Interviewer: The target is a tautomerase enzyme from Amycolatopsis, with this sequence: MCTLEVELIQALTDAIGDVYGEQFSRLAGVDLIGIPRRRRGTGGVAGNDEVLVTLNLREGAYRVPDAQARLITAITDRVVGALGEDVRDRVVVTLTATPGGYIGTGGKVA

The starting minibinder is: DETLVATISNDRGDQVDAAIGLLRLAADTPEGRRRAAELARELARSMSPRAQRRFRSHPRYRSVTS

A model of the two together, with the target as the first chain:
């Protein structure tokens, strides 16, 4: 038996693997955050029902050919697979990059 | 009635491990090998001297830059 949270964590991890391979996806962390619709606004109007996924990668990962488009598609497809086709048009994916030297673990640059 | 916001980060390994992982993806065609060599040199330039030494000594780095 899988809960929806377990399924979503696996789906988002798998989306990273779809582009970069399974070994790379083992380094991915996923956080799920539930936010009431009335606390989500667009253009000054509350009630946003979009599914928002933000992906941060080390900047070098985006030099893989067509990585941005492939990631947006993979993340969207995997979210739709977990939540149903009716969410597709309201899945929003944001990609961000971290320069070398800007990630730390245990107080050390990783 | 909650909506989903998710964040994904690929930050659980160290810089050298992540860089080696990227080189493994790009190397199966002549164009892929050229891009991997370019990428390898670019990634090395953004590393500390200690990380660069580990990265440049890795067999995958040597393979794509030779």
């Amino acid at each position: 038996m899988c809960t929806l949270e377990v399924e979503l964590i696996q789906a988002l991890t798998d989306a990273i693997g779809d582009v970069y391979g399974e070994q790379f996806s083992r380094l991915a962390g996923v956080d799920l955050i539930g936010i009431p619709r009335r606390r989500r606004g667009t253009g000054g109007v509350a009630g946003n029902d979009e599914v928002l996924v933000t992906l941060n990668l080390r900047e070098g990962a985006y030099r893989v050919p067509d990585a941005q488009a492939r990631l947006i598609t993979a993340i969207t497809d995997r979210v739709v697979g977990a939540l149903g086709e009716d969410v597709r048009d309201r899945v929003v994916v944001t990609l961000t990059a971290t320069p070398g030297g800007y990630i730390g673990t245990g107080g050390k640059v990783a | 009635d909650e909506t989903l916001v998710a964040t994904i980060s690929n930050d659980r390994g160290d810089q050298v491990d992540a860089a080696i992982g990227l080189l493994r993806l790009a190397a199966d065609t002549p164009e892929g090998r050229r891009r991997a060599a370019e990428l390898a040199r670019e990634l090395a330039r953004s590393m500390s001297p200690r990380a660069q030494r580990r990265f440049r000594s890795h067999p995958r780095y040597r393979s794509v830059t030779s």

Designer: The structures and outcomes we discuss are computed by a structural model, so they are plausible but untested by experiment.

Interviewer: What happens with binder Arg12 to Pro and Asp14 to Pro, both in a loop, plus Ser57 to Arg in the third helix?

Designer: Predicted affinity decreases. Neither this design nor the start settles into a reliable position on the target, so there are no contacts to explain the difference. The start remains the running best.

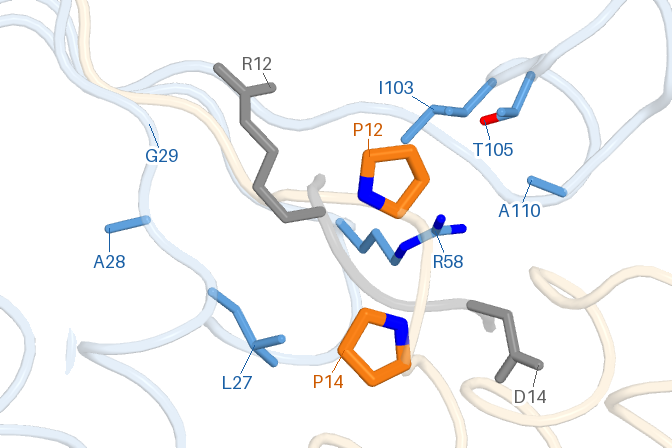
Arg12 to Pro and Asp14 to Pro near target Leu27, Ala28 and Arg58, with old side chains in gray, new ones in orange and target residues in blue. These views use one predicted model apiece and draw its polar contacts as dashes; the text goes by what most predictions agree on, which may be fewer bonds.

Interviewer: And Asp11 to Arg, in the same loop?

Designer: It comes out ahead in the prediction and becomes the running best. The binder now has a defined pose. Its Arg11 forms a salt bridge with target Asp31, packs against target Gly29 and makes a backbone hydrogen bond with target Leu27. Removing a negative charge near the target's aspartate may matter as much as adding a positive one.

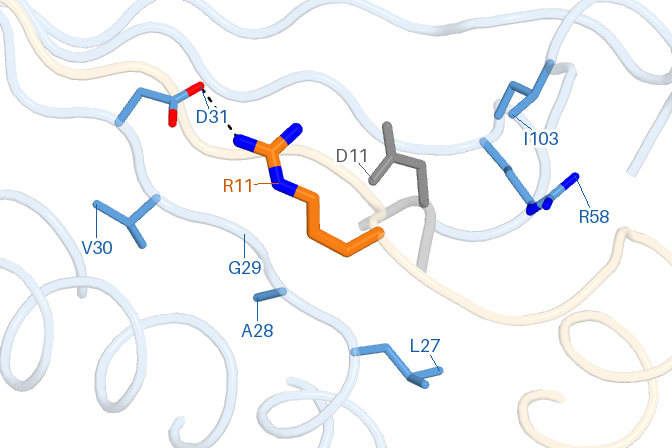
Asp11 to Arg, with target Leu27, Gly29 and Asp31.

Interviewer: What about taking that Arg11 to Tyr?

Designer: Predicted affinity is about the same. Tyrosine gives up the arginine's contacts and rests against target Ile103, while binder Thr3 gains packing with target Asp49. The salt bridge therefore seems dispensable if a large side chain finds other support. Arg11 stays.

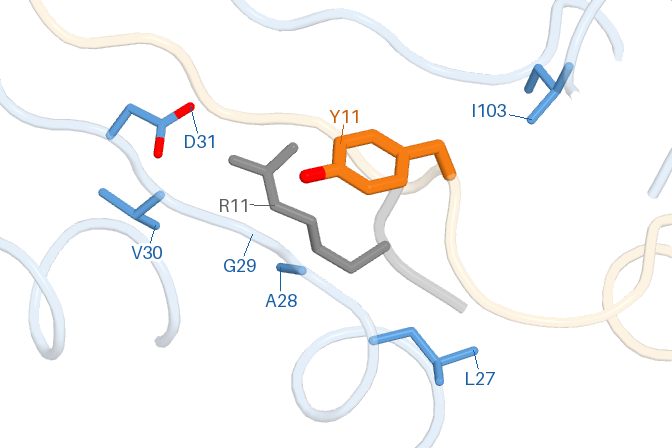
Arg11 to Tyr, with target Asp31 and Ile103.

Interviewer: How does Gly21 to Leu fare, in the binder's first helix?

Designer: It comes out level in the prediction. Glycine only grazes target Phe24, whereas leucine lies against target Gln23, Phe24 and Leu27. Binder Thr7 also gains a hydrogen bond to target Asp31. Leucine suits that largely hydrophobic patch, but the added contact brings no clear benefit, and the running best is unchanged.

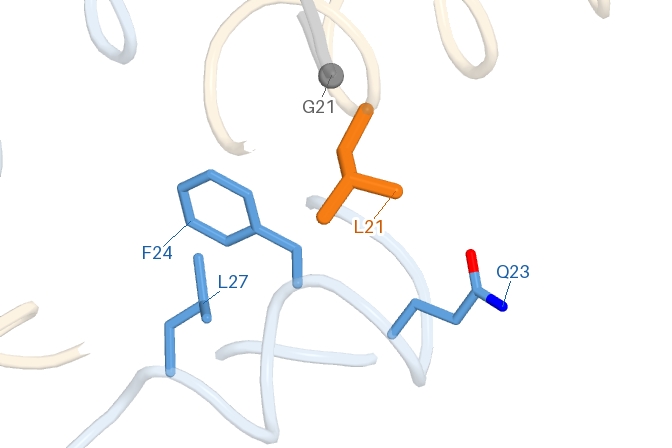
Gly21 to Leu, with target Gln23, Phe24 and Leu27.

Interviewer: And Ser46 to Asp, in the second helix?

Designer: Predicted affinity increases greatly, making this the running best. Serine packs against target Glu59 and has a backbone hydrogen bond with target Gly100. Aspartate also bonds to the Gly100 backbone, but puts a negative charge near Glu59, which would normally be unfavorable. A carboxylate is a strong hydrogen bond acceptor and may anchor this spot better, though the contacts don't account for so large a gain.

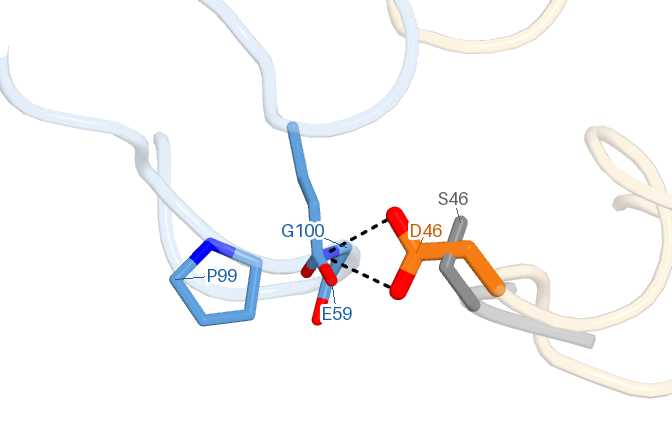
Ser46 to Asp, with target Glu59 and Gly100.

Interviewer: Suppose Leu22 to Val and Arg24 to Leu, in the first helix, come with Asp46 to Gly.

Designer: That design falls far behind in the prediction. Leu22 reaches target Tyr20, Phe24 and Ala61, while the shorter valine touches Gly60 and Ala61 and misses both aromatic rings. Position 24 loses its light touch on target Gln23, and Gly46 only brushes target Gly100, without the hydrogen bond. Binder Glu42 also stops packing against target Arg63. Any of these could contribute, and none of the mutations is kept.

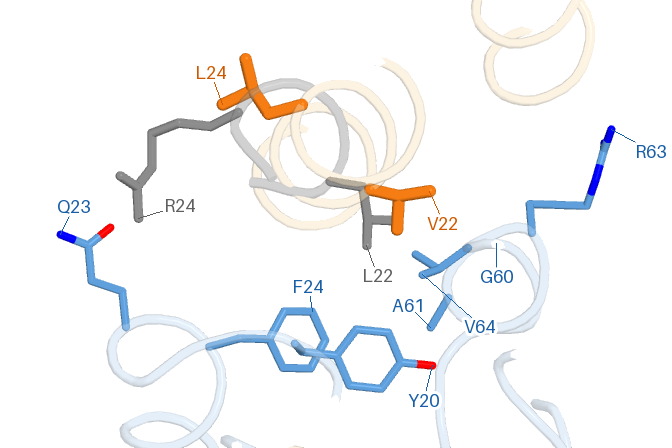
Leu22 to Val and Arg24 to Leu, with target Tyr20, Gln23, Phe24 and Ala61.

Interviewer: What does Ala6 to Leu do, in the binder's strand?

Designer: Predicted affinity decreases, so Ala6 stays. Both residues make backbone hydrogen bonds with target Leu52 and Thr54, and leucine adds packing against target Leu12, Leu32 and Val53. But binder Leu4 loses target Leu8, Leu32 and Val51, touching Leu83 instead. Alternate residues on a strand point the same way, so the larger side chain probably crowds its neighbor out of place.

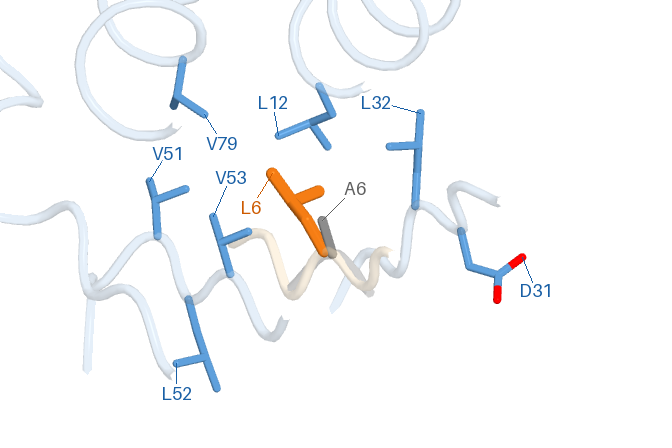
Ala6 to Leu, with target Leu12, Leu32 and Val53.

Interviewer: How about Thr7 to Ala in the strand, with Gly21 to Leu and Ala26 to Val in the first helix?

Designer: This design comes out ahead in the prediction, and all three mutations enter the running best. Ala7 keeps threonine's backbone hydrogen bond with target Asp31. Leu21 again covers target Gln23, Phe24 and Leu27, and Val26 just reaches target Val64, where alanine had no steady contact.

Elsewhere, binder Asn10 gains target Ile103, Arg11 gains target Ala28, and Arg12 forms a backbone bond with target Leu27, although binder Leu4 loses target Leu8. The loop may be better seated. Leu21 alone made no difference in an earlier design, and no single mutation can take the credit here.

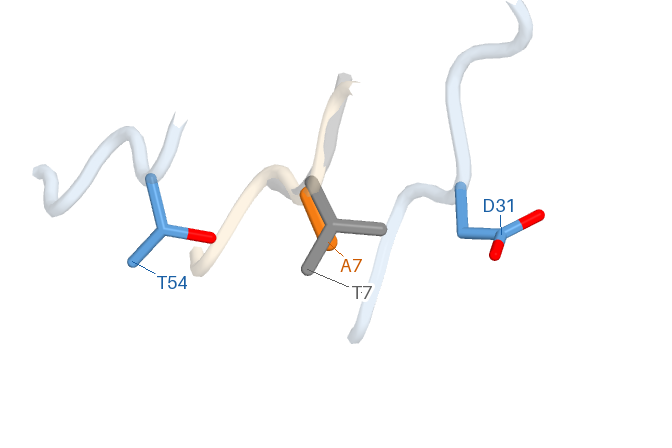
Thr7 to Ala, with target Asp31 and Thr54.

Interviewer: And Asp17 to Glu and Leu25 to Ala in the first helix, with Glu42 to Gln in the second?

Designer: Predicted affinity hardly changes. Glu17 gains a faint contact with target Leu27. Ala25 keeps target Tyr20 but loses Val64, which binder Val26 now packs against. Gln42 still lies against target Arg63 but cannot form the salt bridge. Binder Asp46 takes that over and lets go of target Gly100. Neighbors appear to compensate for the losses, and the running best stands.

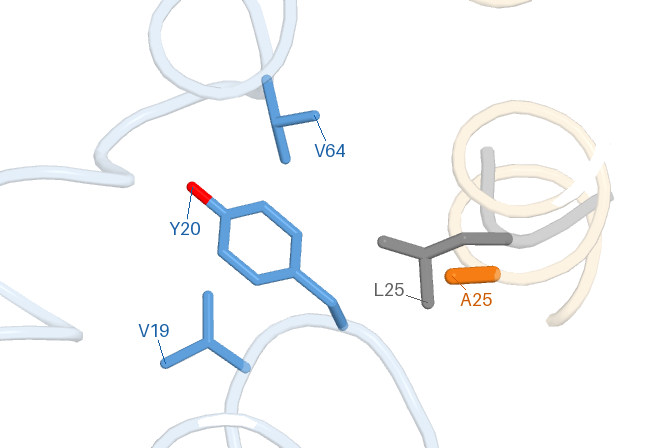
Leu25 to Ala, with target Tyr20 and Val64.

Interviewer: What about Arg60 to Glu, in the binder's fourth helix?

Designer: The prediction is essentially a tie. Neither residue has a steady contact with the target, which is probably why reversing the charge matters so little. Arg60 is retained.

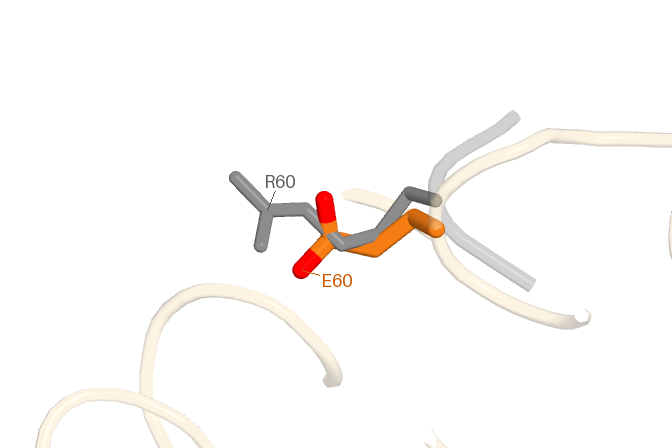
Arg60 to Glu, with no target residue close enough to be drawn.

Interviewer: And Ala18 to Gly, in the first helix?

Designer: Predicted affinity holds about steady. Alanine lightly touches target Phe24, Leu27 and Arg58. Glycine still brushes Phe24 and Leu27, and binder Gln15 now packs against Arg58. The methyl group seems to add little to the interface, but removing it gains nothing, so Ala18 stays.

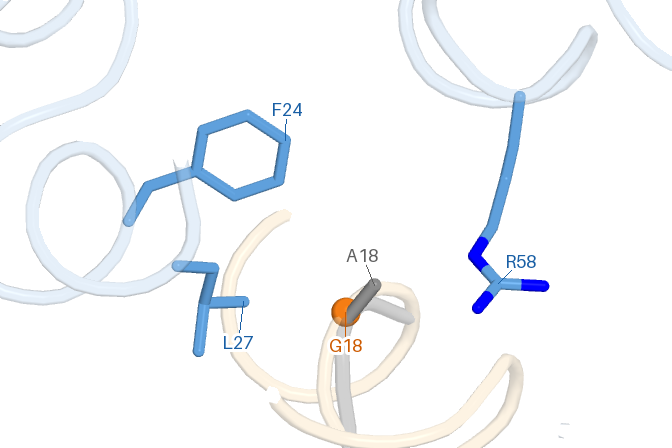
Ala18 to Gly, with target Phe24, Leu27 and Arg58.

Interviewer: What happens with Arg11 to Val, in the loop?

Designer: Predicted affinity decreases sharply, and the mutation is dropped. Arginine's contacts with target Leu27, Ala28, Gly29 and Asp31 vanish. Valine sits instead against target Asn56, Leu57 and Ile103, with a backbone hydrogen bond to Arg58. The pose shifts, and binder Arg12 and Leu21 both lose target Leu27. Since tyrosine was tolerated earlier without the salt bridge, charge is unlikely to be the whole explanation. A short, branched side chain may seat this loop poorly.

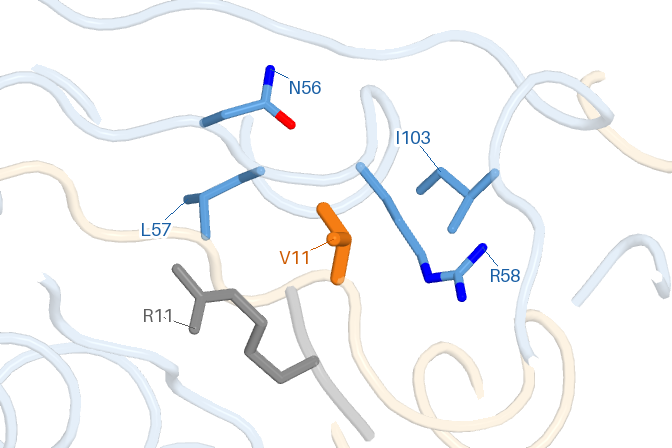
Arg11 to Val, with the old binder laid onto the new pose beside target Asn56, Leu57, Arg58 and Ile103.

Interviewer: And Ile8 to Asp, in the strand?

Designer: It comes out far behind in the prediction, so Ile8 stays. Isoleucine fills a hydrophobic pocket of target Leu12, Ile16, Val30, Val53 and Leu55, while its backbone bonds to Thr54 and Asn56. Aspartate abandons the pocket, packing against target Asn56 and making a backbone bond with Gly29. Further along, binder Thr3 and Val5 lose their backbone bonds to target Ile35 and Ile33. Burying a charge is costly, and avoiding that likely disturbs the pairing of the whole strand.

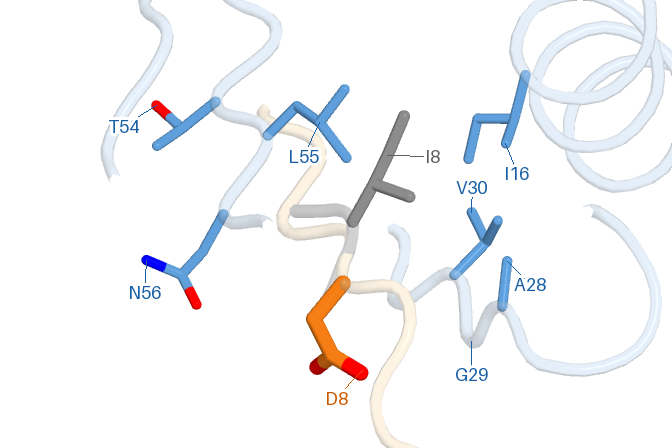
Ile8 to Asp, with target Ile16, Val30, Leu55 and Asn56.

Interviewer: How does Gln15 to Asn do, in the first helix?

Designer: There is a large decrease in predicted affinity. Glutamine only skims target Arg58, Gly100, Gly101 and Ala110. Asparagine packs against Arg58 and gains a backbone bond with Ala110, but binder Leu21 loses target Leu27 and binder Asp46 loses its bond to Gly100. The helices may be displaced, though that leaves the size of the drop uncertain in origin. Gln15 is kept.

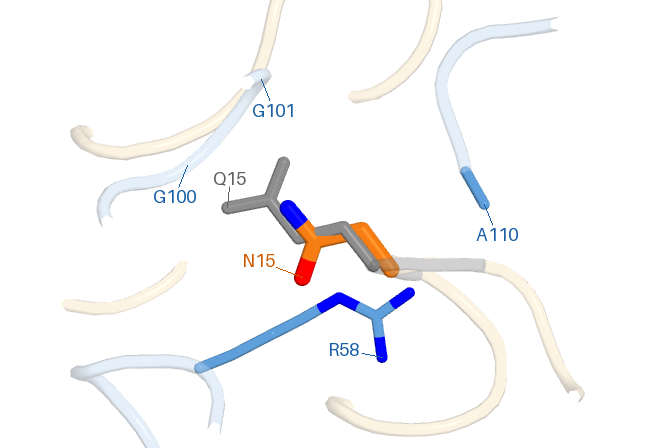
Gln15 to Asn, with target Arg58, Gly100 and Ala110.

Interviewer: What about Leu39 to Lys, in the second helix?

Designer: The design lands far behind in the prediction and is set aside. Leucine packs against target Arg63, whereas with lysine the binder has no dependable pose. A positive charge beside that arginine could repel it, or losing leucine could loosen the binder's own fold.

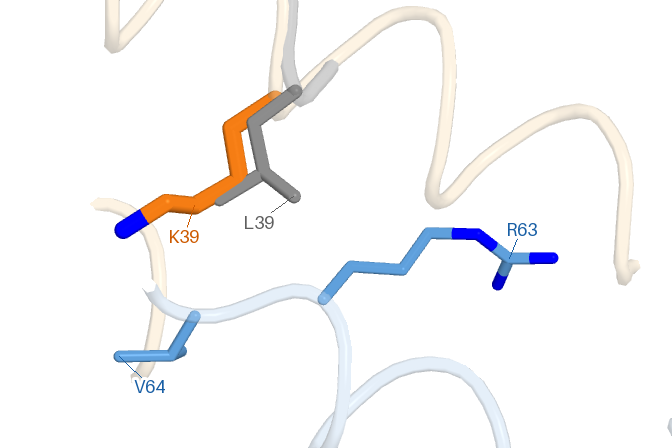
Leu39 to Lys, with target Arg63 and Val64.

Interviewer: And Leu4 to Arg and Ala6 to Leu in the strand, together with Gln15 to Leu?

Designer: Predicted affinity decreases steeply, and the running best stands. Arg4 keeps the backbone bond with target Leu52 but loses leucine's packing against target Leu32 and Val51. Leu6 spreads onto those residues and target Leu12, beyond alanine's contact with Val53. Leu15 meets target Arg58 and Ala110 just as asparagine did. Binder Ile8 also loses target Val30. Arginine looks ill suited to a hydrophobic site, but Leu6 was already unfavorable alone, so the blame can't be assigned to one mutation.

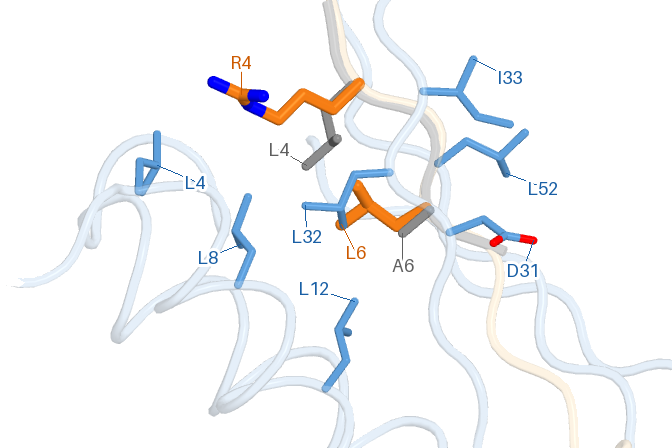
Ala6 to Leu and Leu4 to Arg, with target Leu12, Leu32 and Leu52.

Interviewer: What comes of Leu4 to Asn, Glu31 to Tyr in a binder loop, and Asp46 to Arg?

Designer: It trails by a wide margin in the prediction, and nothing is carried forward. No reliable pose emerges. The mutations remove Leu4's hydrophobic side chain from target Leu32 and Val51 and reverse the charge beside target Glu59 and Gly100, while Glu31 had no steady contact to lose. Positions 4 and 46 are the likelier causes, but their effects can't be separated.

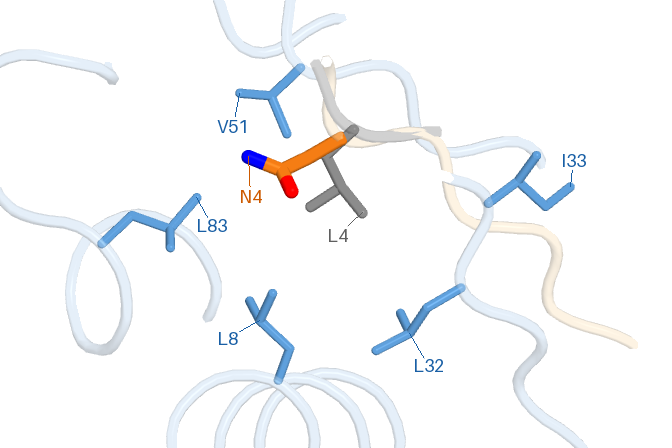
Leu4 to Asn, with target Leu32 and Val51.

Interviewer: And Leu43 to Met, in the second helix?

Designer: Predicted affinity decreases, so Leu43 remains. Both side chains pack against target Gly60. Binder Asn10 and Gln15 gain packing with target Arg58, and target Val64 passes from binder Leu25 to Val26. Methionine's greater flexibility may be a cost, but the contacts offer no clear explanation.

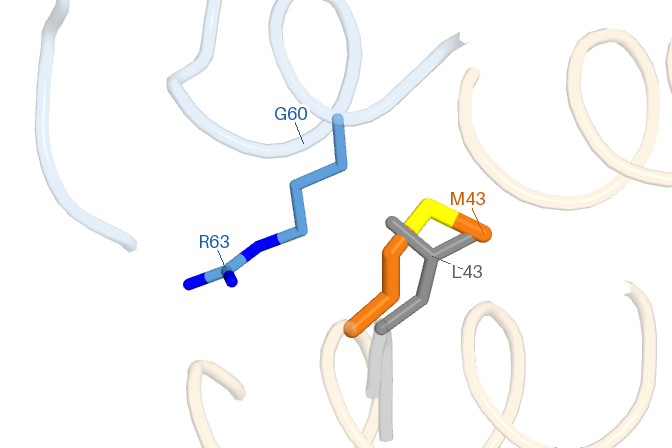
Leu43 to Met, with target Gly60 and Arg63.

Interviewer: What about Leu4 to Phe and Ala7 to Ser in the strand, with Leu21 to Phe in the first helix?

Designer: That comes out behind in the prediction and is not kept. Ser7 preserves the backbone bond with target Asp31, and Phe21 touches target Gln23, Phe24 and Leu27 as leucine does. Phe4 keeps target Leu32 and reaches Leu8, but loses Val51 and the backbone bond with Leu52. The ring may be too bulky for close strand pairing, although the other mutations could contribute.

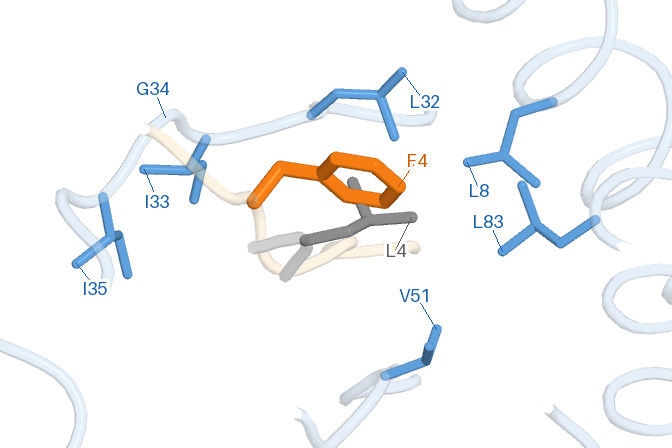
Leu4 to Phe, with target Leu8, Leu32 and Val51.

Interviewer: Which design is best overall?

Designer: The one carrying Thr7 to Ala, Asp11 to Arg, Gly21 to Leu, Ala26 to Val and Ser46 to Asp. Its predicted affinity is far above the start's, and its interface is modelled with confidence.

Its sequence is: DETLVAAISNRRGDQVDAAILLLRLVADTPEGRRRAAELARELARDMSPRAQRRFRSHPRYRSVTS

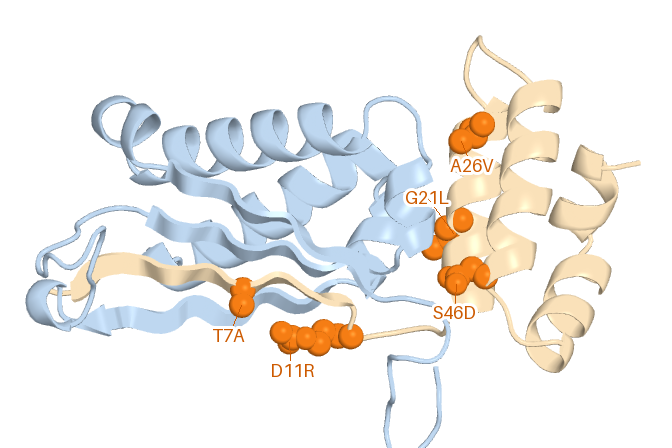
The whole final complex, with the target in pale blue, the binder in pale orange and side chains that differ from the start as orange spheres.

Interviewer: What does this target want from a binder?

Designer: The predictions favor a strand that pairs through its backbone with two target strands, Gly29 to Ile35 on one side and Leu52 to Asn56 on the other. Its hydrophobic side chains need to fit: Ile8 in the pocket, Leu4 against target Leu32 and Val51, and a small Ala6 between them. In the following loop, they favor Arg11 beside target Asp31, with tyrosine tolerated in an earlier design.

On the helices, they favor keeping Gln15 and having leucines at 21, 22 and 25 around target Tyr20 and Phe24. Leu39 belongs against target Arg63, Leu43 against target Gly60, and Asp46 near the target Gly100 backbone, despite nearby Glu59.

They disfavor charged or polar side chains at the strand's hydrophobic sites, extra bulk at 6, valine at 11, asparagine at 15 and lysine at 39. Added contacts are worth little in these predictions when they displace the ones a neighbor already makes.